User: What surface does this nanobody cover on its target, a carboxypeptidase regulatory-like domain-containing protein from Bacteroidota?

Target: MKIRNLLWMLLLPALLAGCKTEVIPSGDLFITTRYEGMAENNVEVWVYESWQQFQGYEYLVSGFTNDYGEITFTDLEPGKYYLEAEKEKSSYFVLSKVDSVEIVDGRQTNKILNLESPAK

Starting nanobody: QVQLQESGGGLVQPGGSLRLSCAASGDIPIIYYMGWYRQSPGKQRELVATIGRRSPTTHVYSVKGRFTISRENAKNAWYLQMNSLKPEDTGVYYCHARFFDDDDSWGQGTQVTVSS

A model of the two together, with the target as the first chain:
């Protein structure tokens, strides 16, 4: 039996073991949206992976906060993210906020976005 | 350091139109709101219109349907098209920008006078 065949047999288990033992680092982002201290529902939130992507409107994911003003984005790679939130309450009244957050492997990061109105 | 400069103000008859322009120059941070305010004689400065980074707009009720805010990102500029002007629209119009880190900047103001 050739040594080459033994090497292939040894490499195959290592490949499967590597795939089985390593999970891509990720964390979750839990966002609450508020206006004047109260939960604000149905706020659209965009998540950007970099400053350049933020500038270019190239979001990673987006979604709307629920009736409690909450949304969770899961399985984010660790690092800094930029956040943009907006709700058009009427033609006279738009709420928004921009911010940033650091995502850490194996944790849920909680972020409060306190929305503002341009009328202030 | 960023600078905002208004242009396009002047004297116009009732029912007329003007277009105000605001240009940002210098070291321009990311602008997440752009807007126009006005100050009429004897009154406090009031919001007229805003446009957000994703293009949602707001207008005060008294100007809805008559004024339109727009922007031109390639020029770092935004505009207020004012139609069907009334004497009560008379005042100094200021452009305003709010930046990512909650800093803001104001222009010097441009006079709009609506008079027969």
């Amino acid at each position: 039996m050739k040594i080459r065949n033994l090497l292939w047999m040894l490499l195959l288990p290592a490949l499967l073991a590597g795939c089985k033992t390593e999970v891509i680092p990720s964390g979750d982002l839990f966002i609450t949206t508020r206006y004047e201290g109260m939960a604000e529902n149905n706020v659209e939130v965009w998540v950007y992976e970099s400053w350049q992507q933020f500038q270019g409107y190239e979001y990673l994911v987006s979604g709307f906060t629920n009736d409690y003003g909450e949304i969770t984005f899961t399985d984010l790679e660790p690092g800094k993210y930029y956040l943009e939130a907006e709700k058009e309450k009427s033609s006279y009244f738009v709420l928004s906020k921009v911010d940033s957050v650091e995502i850490v492997d194996g944790r849920q990061t909680n972020k409060i976005l306190n929305l503002e109105s341009p009328a202030k | 350091q960023v600078q905002l400069q208004e242009s396009g103000g002047g004297l116009v008859q009732p029912g007329g139109s003007l277009r105000l322009s605001c240009a940002a120059s210098g070291d321009i941070p990311i602008i997440y709101y752009m807007g126009w305010y006005r100050q009429s004689p004897g009154k406090q400065r009031e919001l007229v219109a805003t446009i957000g980074r994703r293009s949602p707009t707001t207008h005060v009720y008294s100007v809805k349907g008559r004024f339109t805010i727009s922007r031109e990102n390639a020029k770092n500029a935004w505009y207020l098209q004012m139609n069907s002007l009334k004497p009560e629209d008379t005042g100094v119009y200021y452009c305003h920008a709010r930046f990512f880190d909650d800093d803001d900047s104001w222009g010097q103001g441009t006079q709009v006078t609506v008079s027969s």

Expert: It covers a face of strands bearing the target's Y48, E84, E86 and V98, flanked by a helical patch with W51 and F54 and by the tail from E116 to K120. Numbering runs sequentially along each chain, not by an antibody scheme. All structures and binding changes here are predictions, not measurements. Each trial alters the nanobody and is compared with the baseline, the best design so far.

User: R53 in CDR2 forms a salt bridge with target E84, hydrogen-bonds to Y48 and the backbones of F54 and Y57, and lies against those last two residues. By your best estimate, does R53G strengthen, weaken or preserve binding?

Expert: It weakens it greatly, by this estimate. No reliable bound structure emerges. Glycine gives up arginine's reach, charge and side-chain hydrogen bonds at once, which probably removes an anchor.

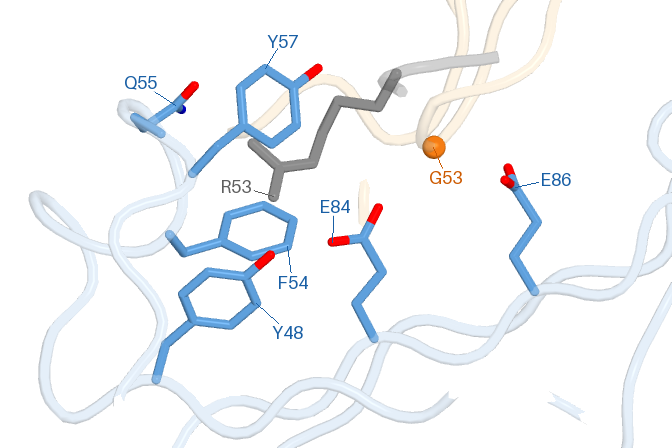
R53G near target Y48, F54, Y57 and E84, with the old side chain in gray, the new in orange and target residues in blue. These views use one predicted model apiece and draw its polar contacts as dashes; a bond that most other predictions lack is treated as absent in the text.

User: I30 in CDR1 rests against target W51, F54 and Q55, while S55 in CDR2 has no steady contact. What's the likely effect of I30Y/S55T?

Expert: Likely a large gain in binding, and this becomes the baseline. Y30 meets the same residues, and T55 hydrogen-bonds to target E86 and touches V94. Binder P56 loses its contacts, while framework Y37 and R45 now bond to the target backbone at A119 and K120. A broad ring may suit the aromatic patch, and threonine offers both a hydroxyl and a methyl, but their contributions cannot be separated.

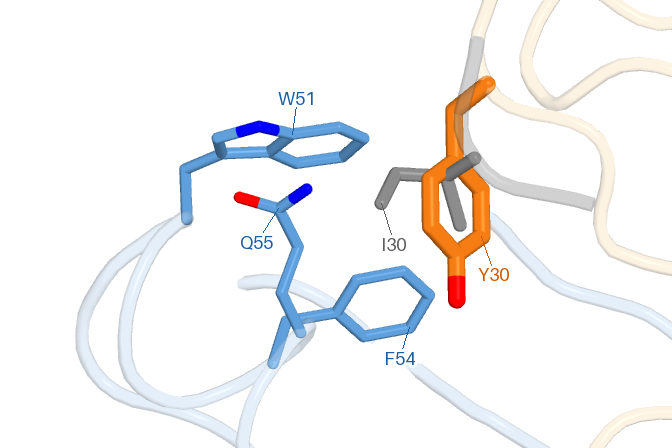
I30Y beside target W51, F54 and Q55.

User: T57 in CDR2 only brushes target S91 and V94. Would skipping T57L mean missing a better binder?

Expert: No, predicted binding declines. L57 just grazes target S91, and binder Y37 and R45 lose their hold on the tail, although R98 gains a bond there. Leucine seems to find no pocket and may shift the pose.

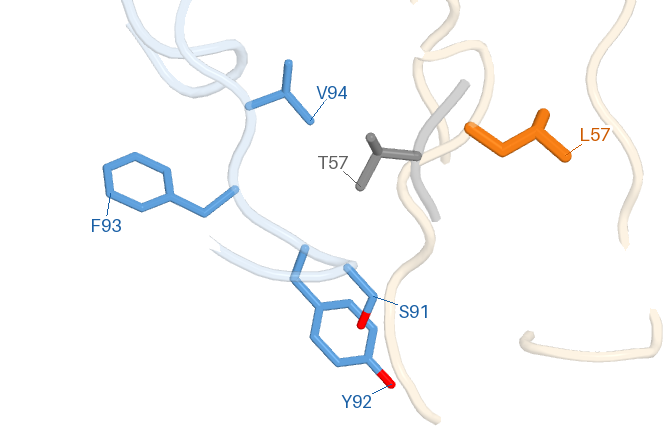
T57L near target S91, Y92 and V94.

User: How would R53I change engagement, given arginine's links to target Y48, F54, Y57 and E84?

Expert: It is predicted to weaken engagement sharply, with no dependable pose. Isoleucine supplies hydrophobic bulk but is short, branched and uncharged, so bulk alone apparently cannot serve this site.

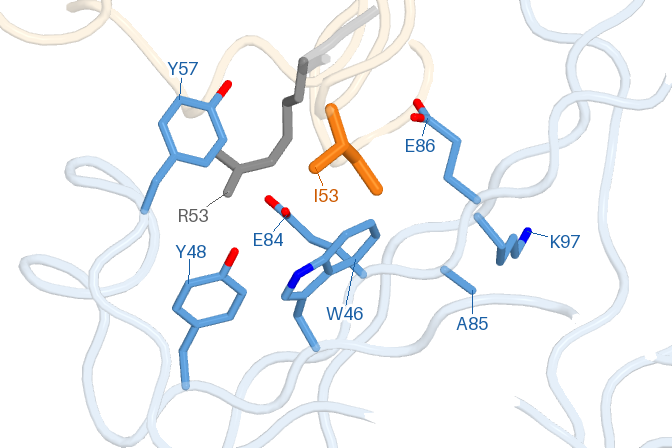
R53I near target Y48, Y57 and E84.

User: Besides R53 at target Y48 and E84, there is D102 in CDR3, paired with target K97 but close to the like-charged E116. What is your estimate for R53K/D102E?

Expert: Much weaker binding, by this estimate. E102 keeps the same charge partners. K53 retains the backbone bonds and packing but loses the Y48 hydrogen bond and E84 salt bridge. That suggests arginine's forked tip matters beyond its charge, though E102 could share the blame.

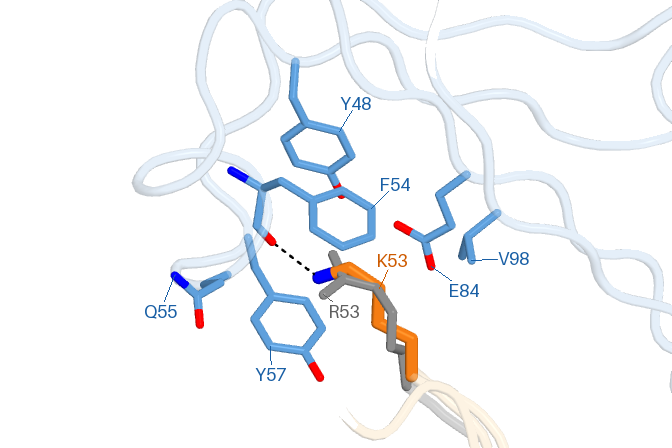
R53K near target Y48, F54, Y57 and E84.

User: In the baseline, R98 in CDR3 lies against target E116, forms a salt bridge with it and bonds to the S117 backbone. What is R98Y likely to do?

Expert: Likely a large loss in binding. Y98 still touches target E116 but makes neither polar link, and binder Y37 slips from A119 to P118. A neutral ring probably cannot replace the charge pairing at the base of the tail.

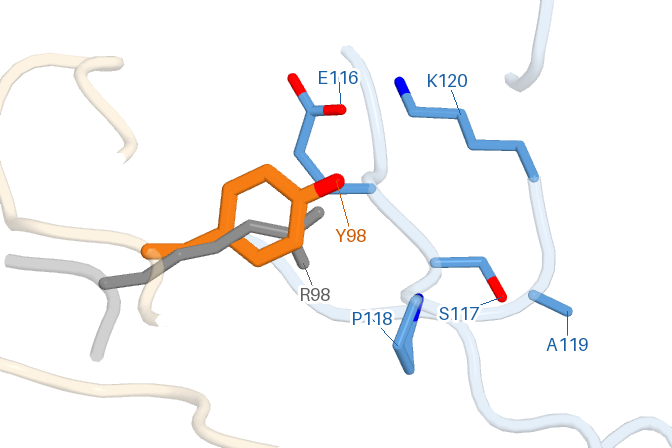
R98Y beside target E116, S117 and P118.

User: F100 in CDR3 nestles among target W51, F54, Y82, V98 and D99. Would I miss a better binder by leaving out F100I?

Expert: No, expected binding falls steeply. I100 keeps target W51, Y82 and V98 but loses F54 and D99, and binder Y30 parts from Q55. The smaller, branched side chain probably underfills this aromatic pocket.

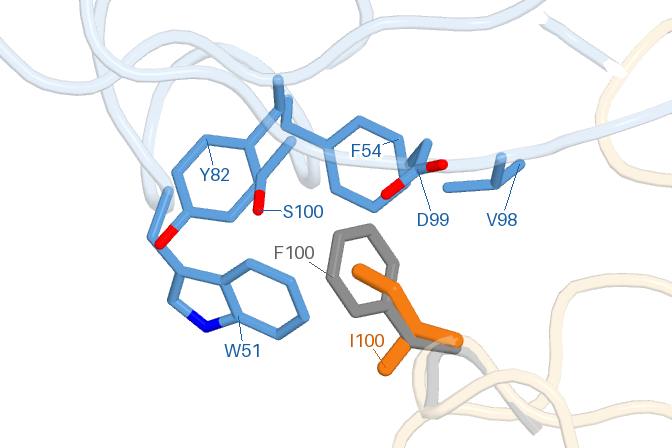
F100I among target W51, F54, Y82 and V98.

User: How would R53W/F100W affect engagement? It replaces both the arginine at target E84 and the phenylalanine beside W51 and Y82.

Expert: It weakens modelled engagement severely, and no trustworthy complex forms. Tryptophan lacks the charge of R53 and may crowd the pocket of F100, but this trial cannot apportion the damage.

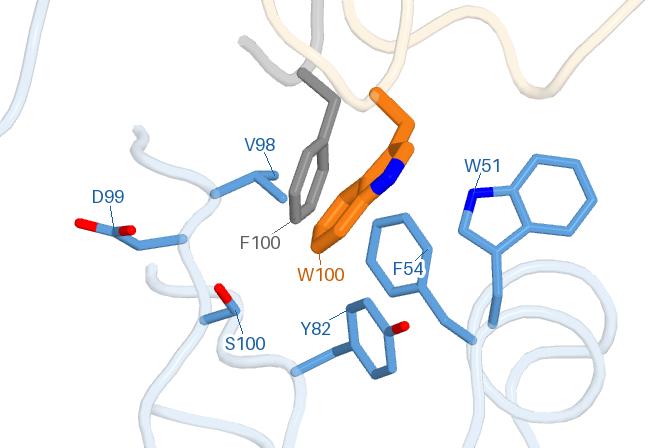
F100W among target W51, F54, Y82 and V98.

User: R54 in CDR2 leans on target W46 and Y57, hydrogen-bonds to Y48 and pairs with E84. Would you estimate that R54G strengthens, weakens or preserves binding?

Expert: It weakens it greatly, by this estimate. G54 scarcely reaches target Y57, and binder Y37 and R45 let go of A119 and K120. Target Y48 and E84 seem to need both neighboring arginines.

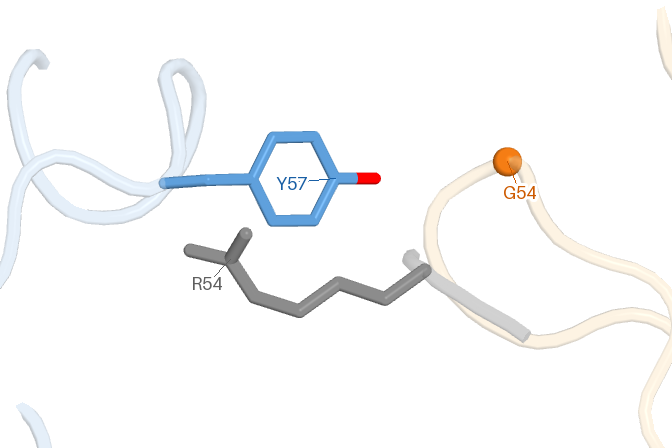
R54G near target Y57, with the old binder laid onto the new pose.

User: What's the likely effect of R53W alone, again replacing the arginine that meets target Y48, F54, Y57 and E84?

Expert: Likely a large loss, with no credible bound arrangement. A rigid, neutral ring presumably cannot reproduce arginine's polar network. This substitution is enough to account for the result with R53W/F100W, so the effect of F100W remains unknown.

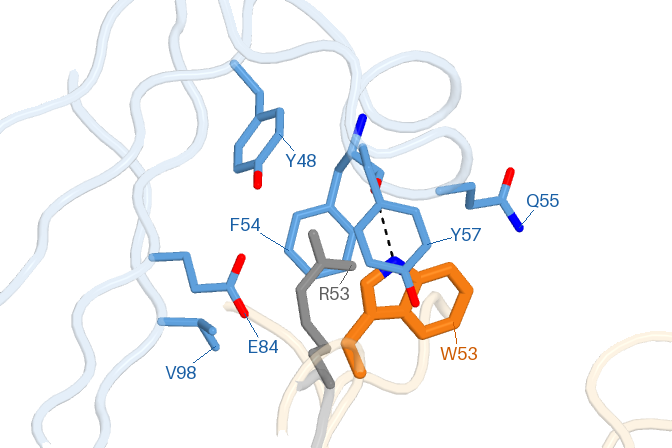
R53W near target Y48, F54, Y57 and E84.

User: F100H puts a different ring in phenylalanine's place among target W51, F54, Y82 and V98. Would dropping it from a panel cost me a better binder?

Expert: No, predicted binding is far weaker. H100 holds no steady contact, and the tail contacts of binder Y37 and R45 disappear. Histidine is smaller and more polar, so the pocket seems to want size and hydrophobicity as well as a ring.

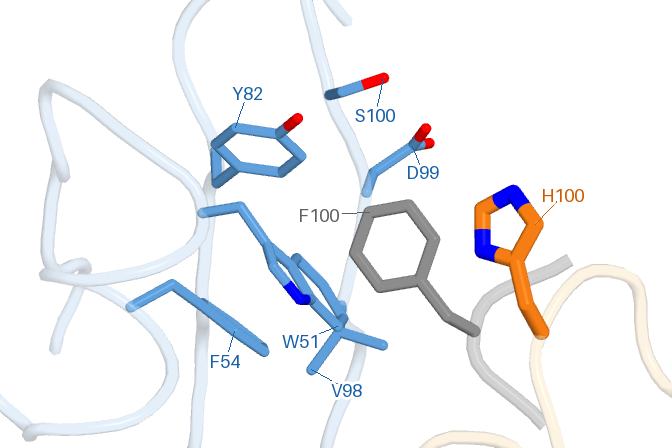
F100H among target W51, F54, Y82 and V98.

User: How would R98S change engagement, where arginine holds target E116 and the S117 backbone?

Expert: It weakens predicted engagement considerably. S98 makes no lasting contact, and binder R45 and W106 lose their tail contacts. Serine and tyrosine both fall short here, which points to a need for a long, positive side chain.

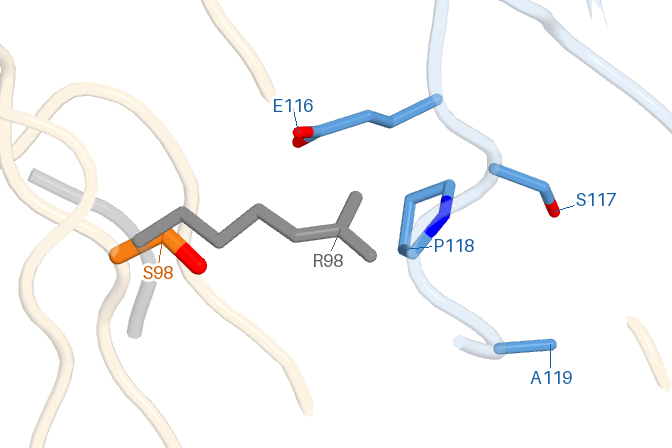
R98S near target E116, S117 and P118.

User: And your best estimate for R54S, replacing the arginine against target W46, Y48, Y57 and E84?

Expert: Far weaker binding, by this estimate. S54 has no steady partner, and binder Y37 and R45 again release the tail. Its hydroxyl probably sits too far back to replace arginine's bonds.

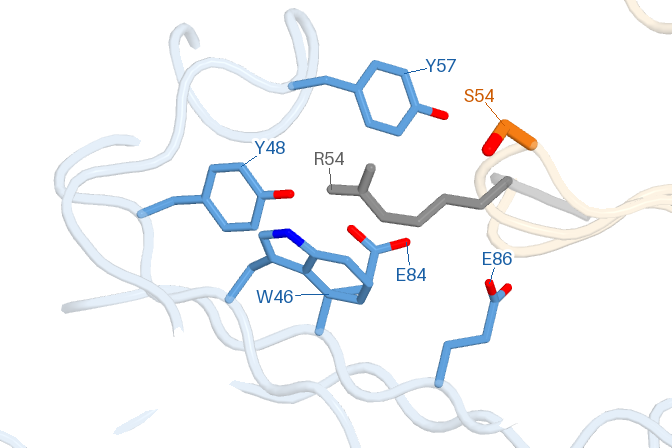
R54S near target W46, Y48, Y57 and E84.

User: Y32 in CDR1 touches target K97 and V98 and hydrogen-bonds to E116, while T58 in CDR2 skims S91 and Y92. What's the likely effect of Y32H/T58S?

Expert: Likely a large loss in binding. H32 keeps the packing but not the E116 bond, S58 remains marginal, and the tail contacts rearrange. Histidine's shorter reach is a plausible cause, though neither substitution is tested alone.

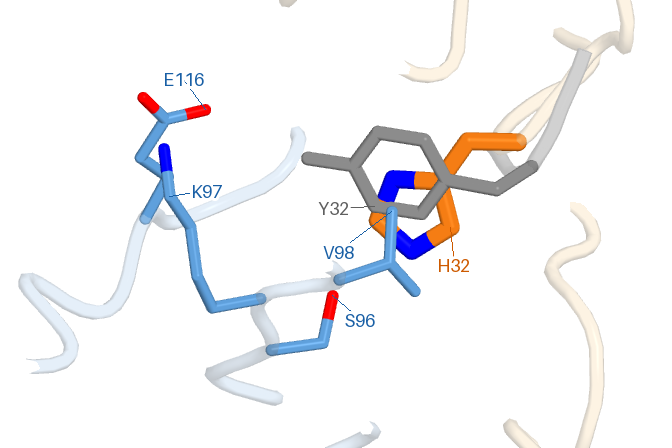
Y32H beside target K97, V98 and E116.

User: G52 in CDR2 has no steady target contact. Would passing over G52T mean missing a better binder?

Expert: Yes, it is predicted to bind better and becomes the baseline. T52 hydrogen-bonds to target E86 and fits against E86, V94 and S96, while the backbone of binder R54 also bonds to E86. Threonine seems to fill a vacant space and give the glutamate another partner.

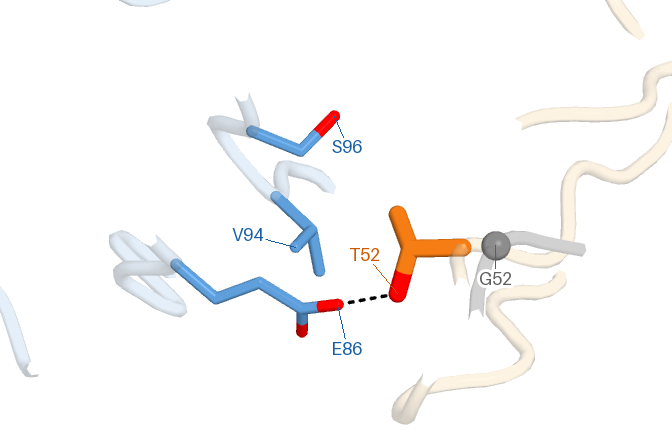
G52T beside target E86, V94 and S96.

User: T50 in CDR2 sits against target P118. How would T50S change engagement?

Expert: It leaves predicted engagement about unchanged, so the baseline keeps T50. S50 has only a glancing contact with the proline, suggesting that the lost methyl contributes little.

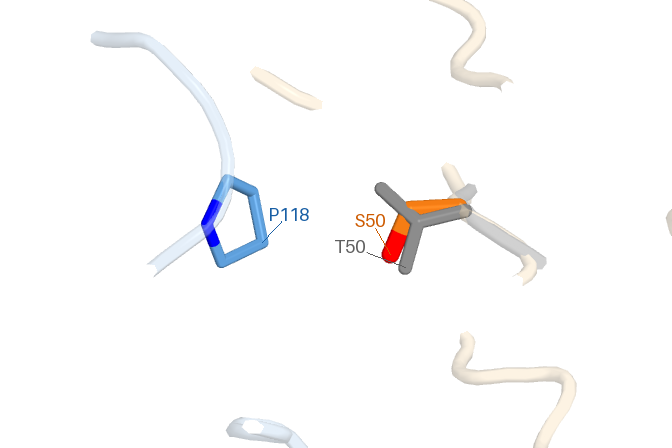
T50S beside target P118.

User: Y33 in CDR1 also rests on target P118. By your estimate, does Y33R strengthen, weaken or preserve binding?

Expert: It strengthens it, by this estimate, and joins the baseline. R33 keeps the P118 contact and adds a salt bridge to target E116. That pairing apparently outweighs some lost contact between E86 and binder T52 and R54.

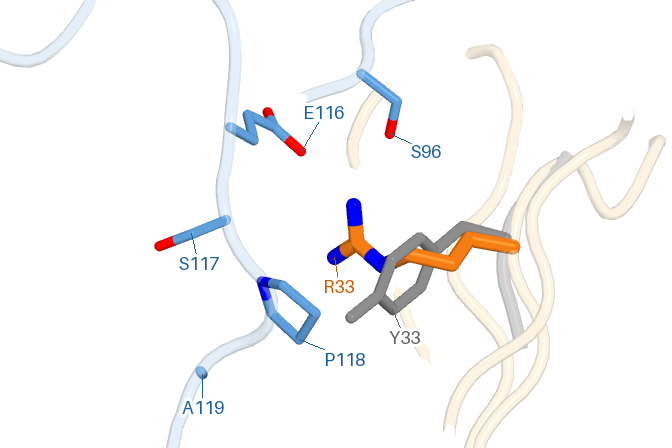
Y33R near target E116 and P118.

User: What's the likely effect of F100L, where phenylalanine contacts target W51, F54, Y82, V98 and D99?

Expert: Likely a large loss in binding. L100 reaches only target W51 and V98, and renewed packing of binder T52 and R54 against E86 does not compensate. As with isoleucine, hydrophobicity without a broad, flat ring seems insufficient.

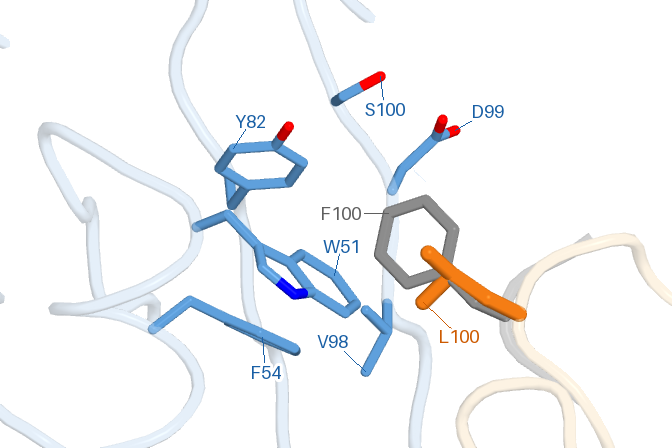
F100L among target W51, F54, Y82 and V98.

User: R54 now touches target W46, bonds to Y48 and pairs with E84. Would omitting R54I mean missing a better binder?

Expert: No, predicted binding drops sharply. I54 still touches target W46 and E84 but loses the hydrogen bond and salt bridge. Together with glycine and serine, this suggests that the position depends on arginine's charged tip.

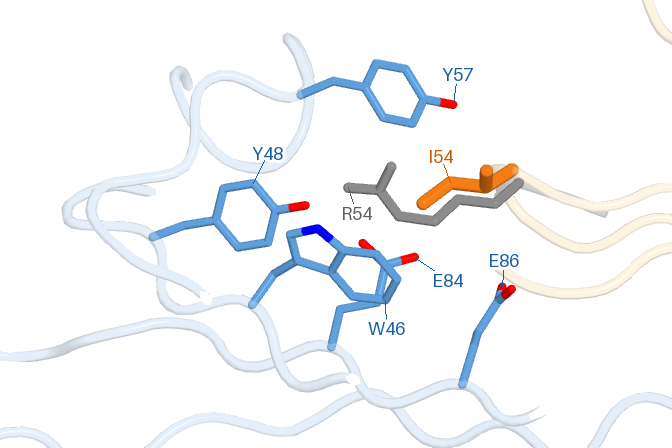
R54I near target W46, Y48 and E84.

User: Which design comes out best overall?

Expert: The one carrying I30Y/Y33R/G52T/S55T. It has a confidently modelled interface and is predicted to bind far better than the start.

Final nanobody: QVQLQESGGGLVQPGGSLRLSCAASGDIPYIYRMGWYRQSPGKQRELVATITRRTPTTHVYSVKGRFTISRENAKNAWYLQMNSLKPEDTGVYYCHARFFDDDDSWGQGTQVTVSS

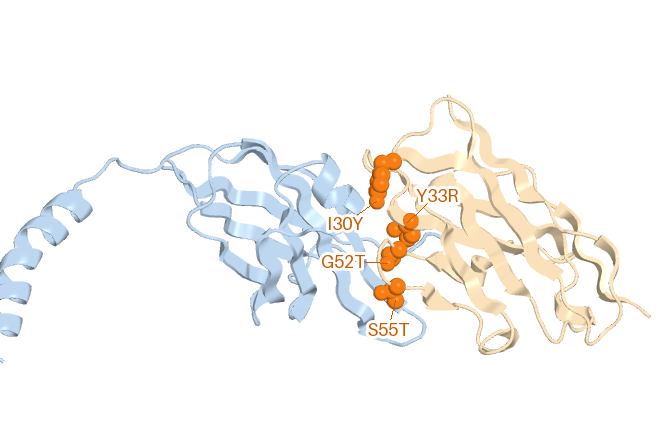
The final complex, with the target in pale blue, the binder in pale orange and side chains that differ from the start as orange spheres.

User: So what does this target want from a binder?

Expert: The predictions favor arginines at binder positions 53 and 54, reaching target Y48 and E84, and phenylalanine at 100, filling the pocket lined by W51, F54, Y82 and V98. They also favor arginines at 33 and 98 to pair with target E116, and a small hydrogen-bonding threonine at 52 beside E86. Tyrosines at 30 and 32 and threonine at 55 belong to the preferred design, though their evidence comes only from paired substitutions. Position 50 tolerates serine or threonine.

The predictions argue against removing the charge at 53, 54 or 98, assuming lysine can stand in at 53, putting a smaller aliphatic or polar residue at 100, or placing leucine at 57.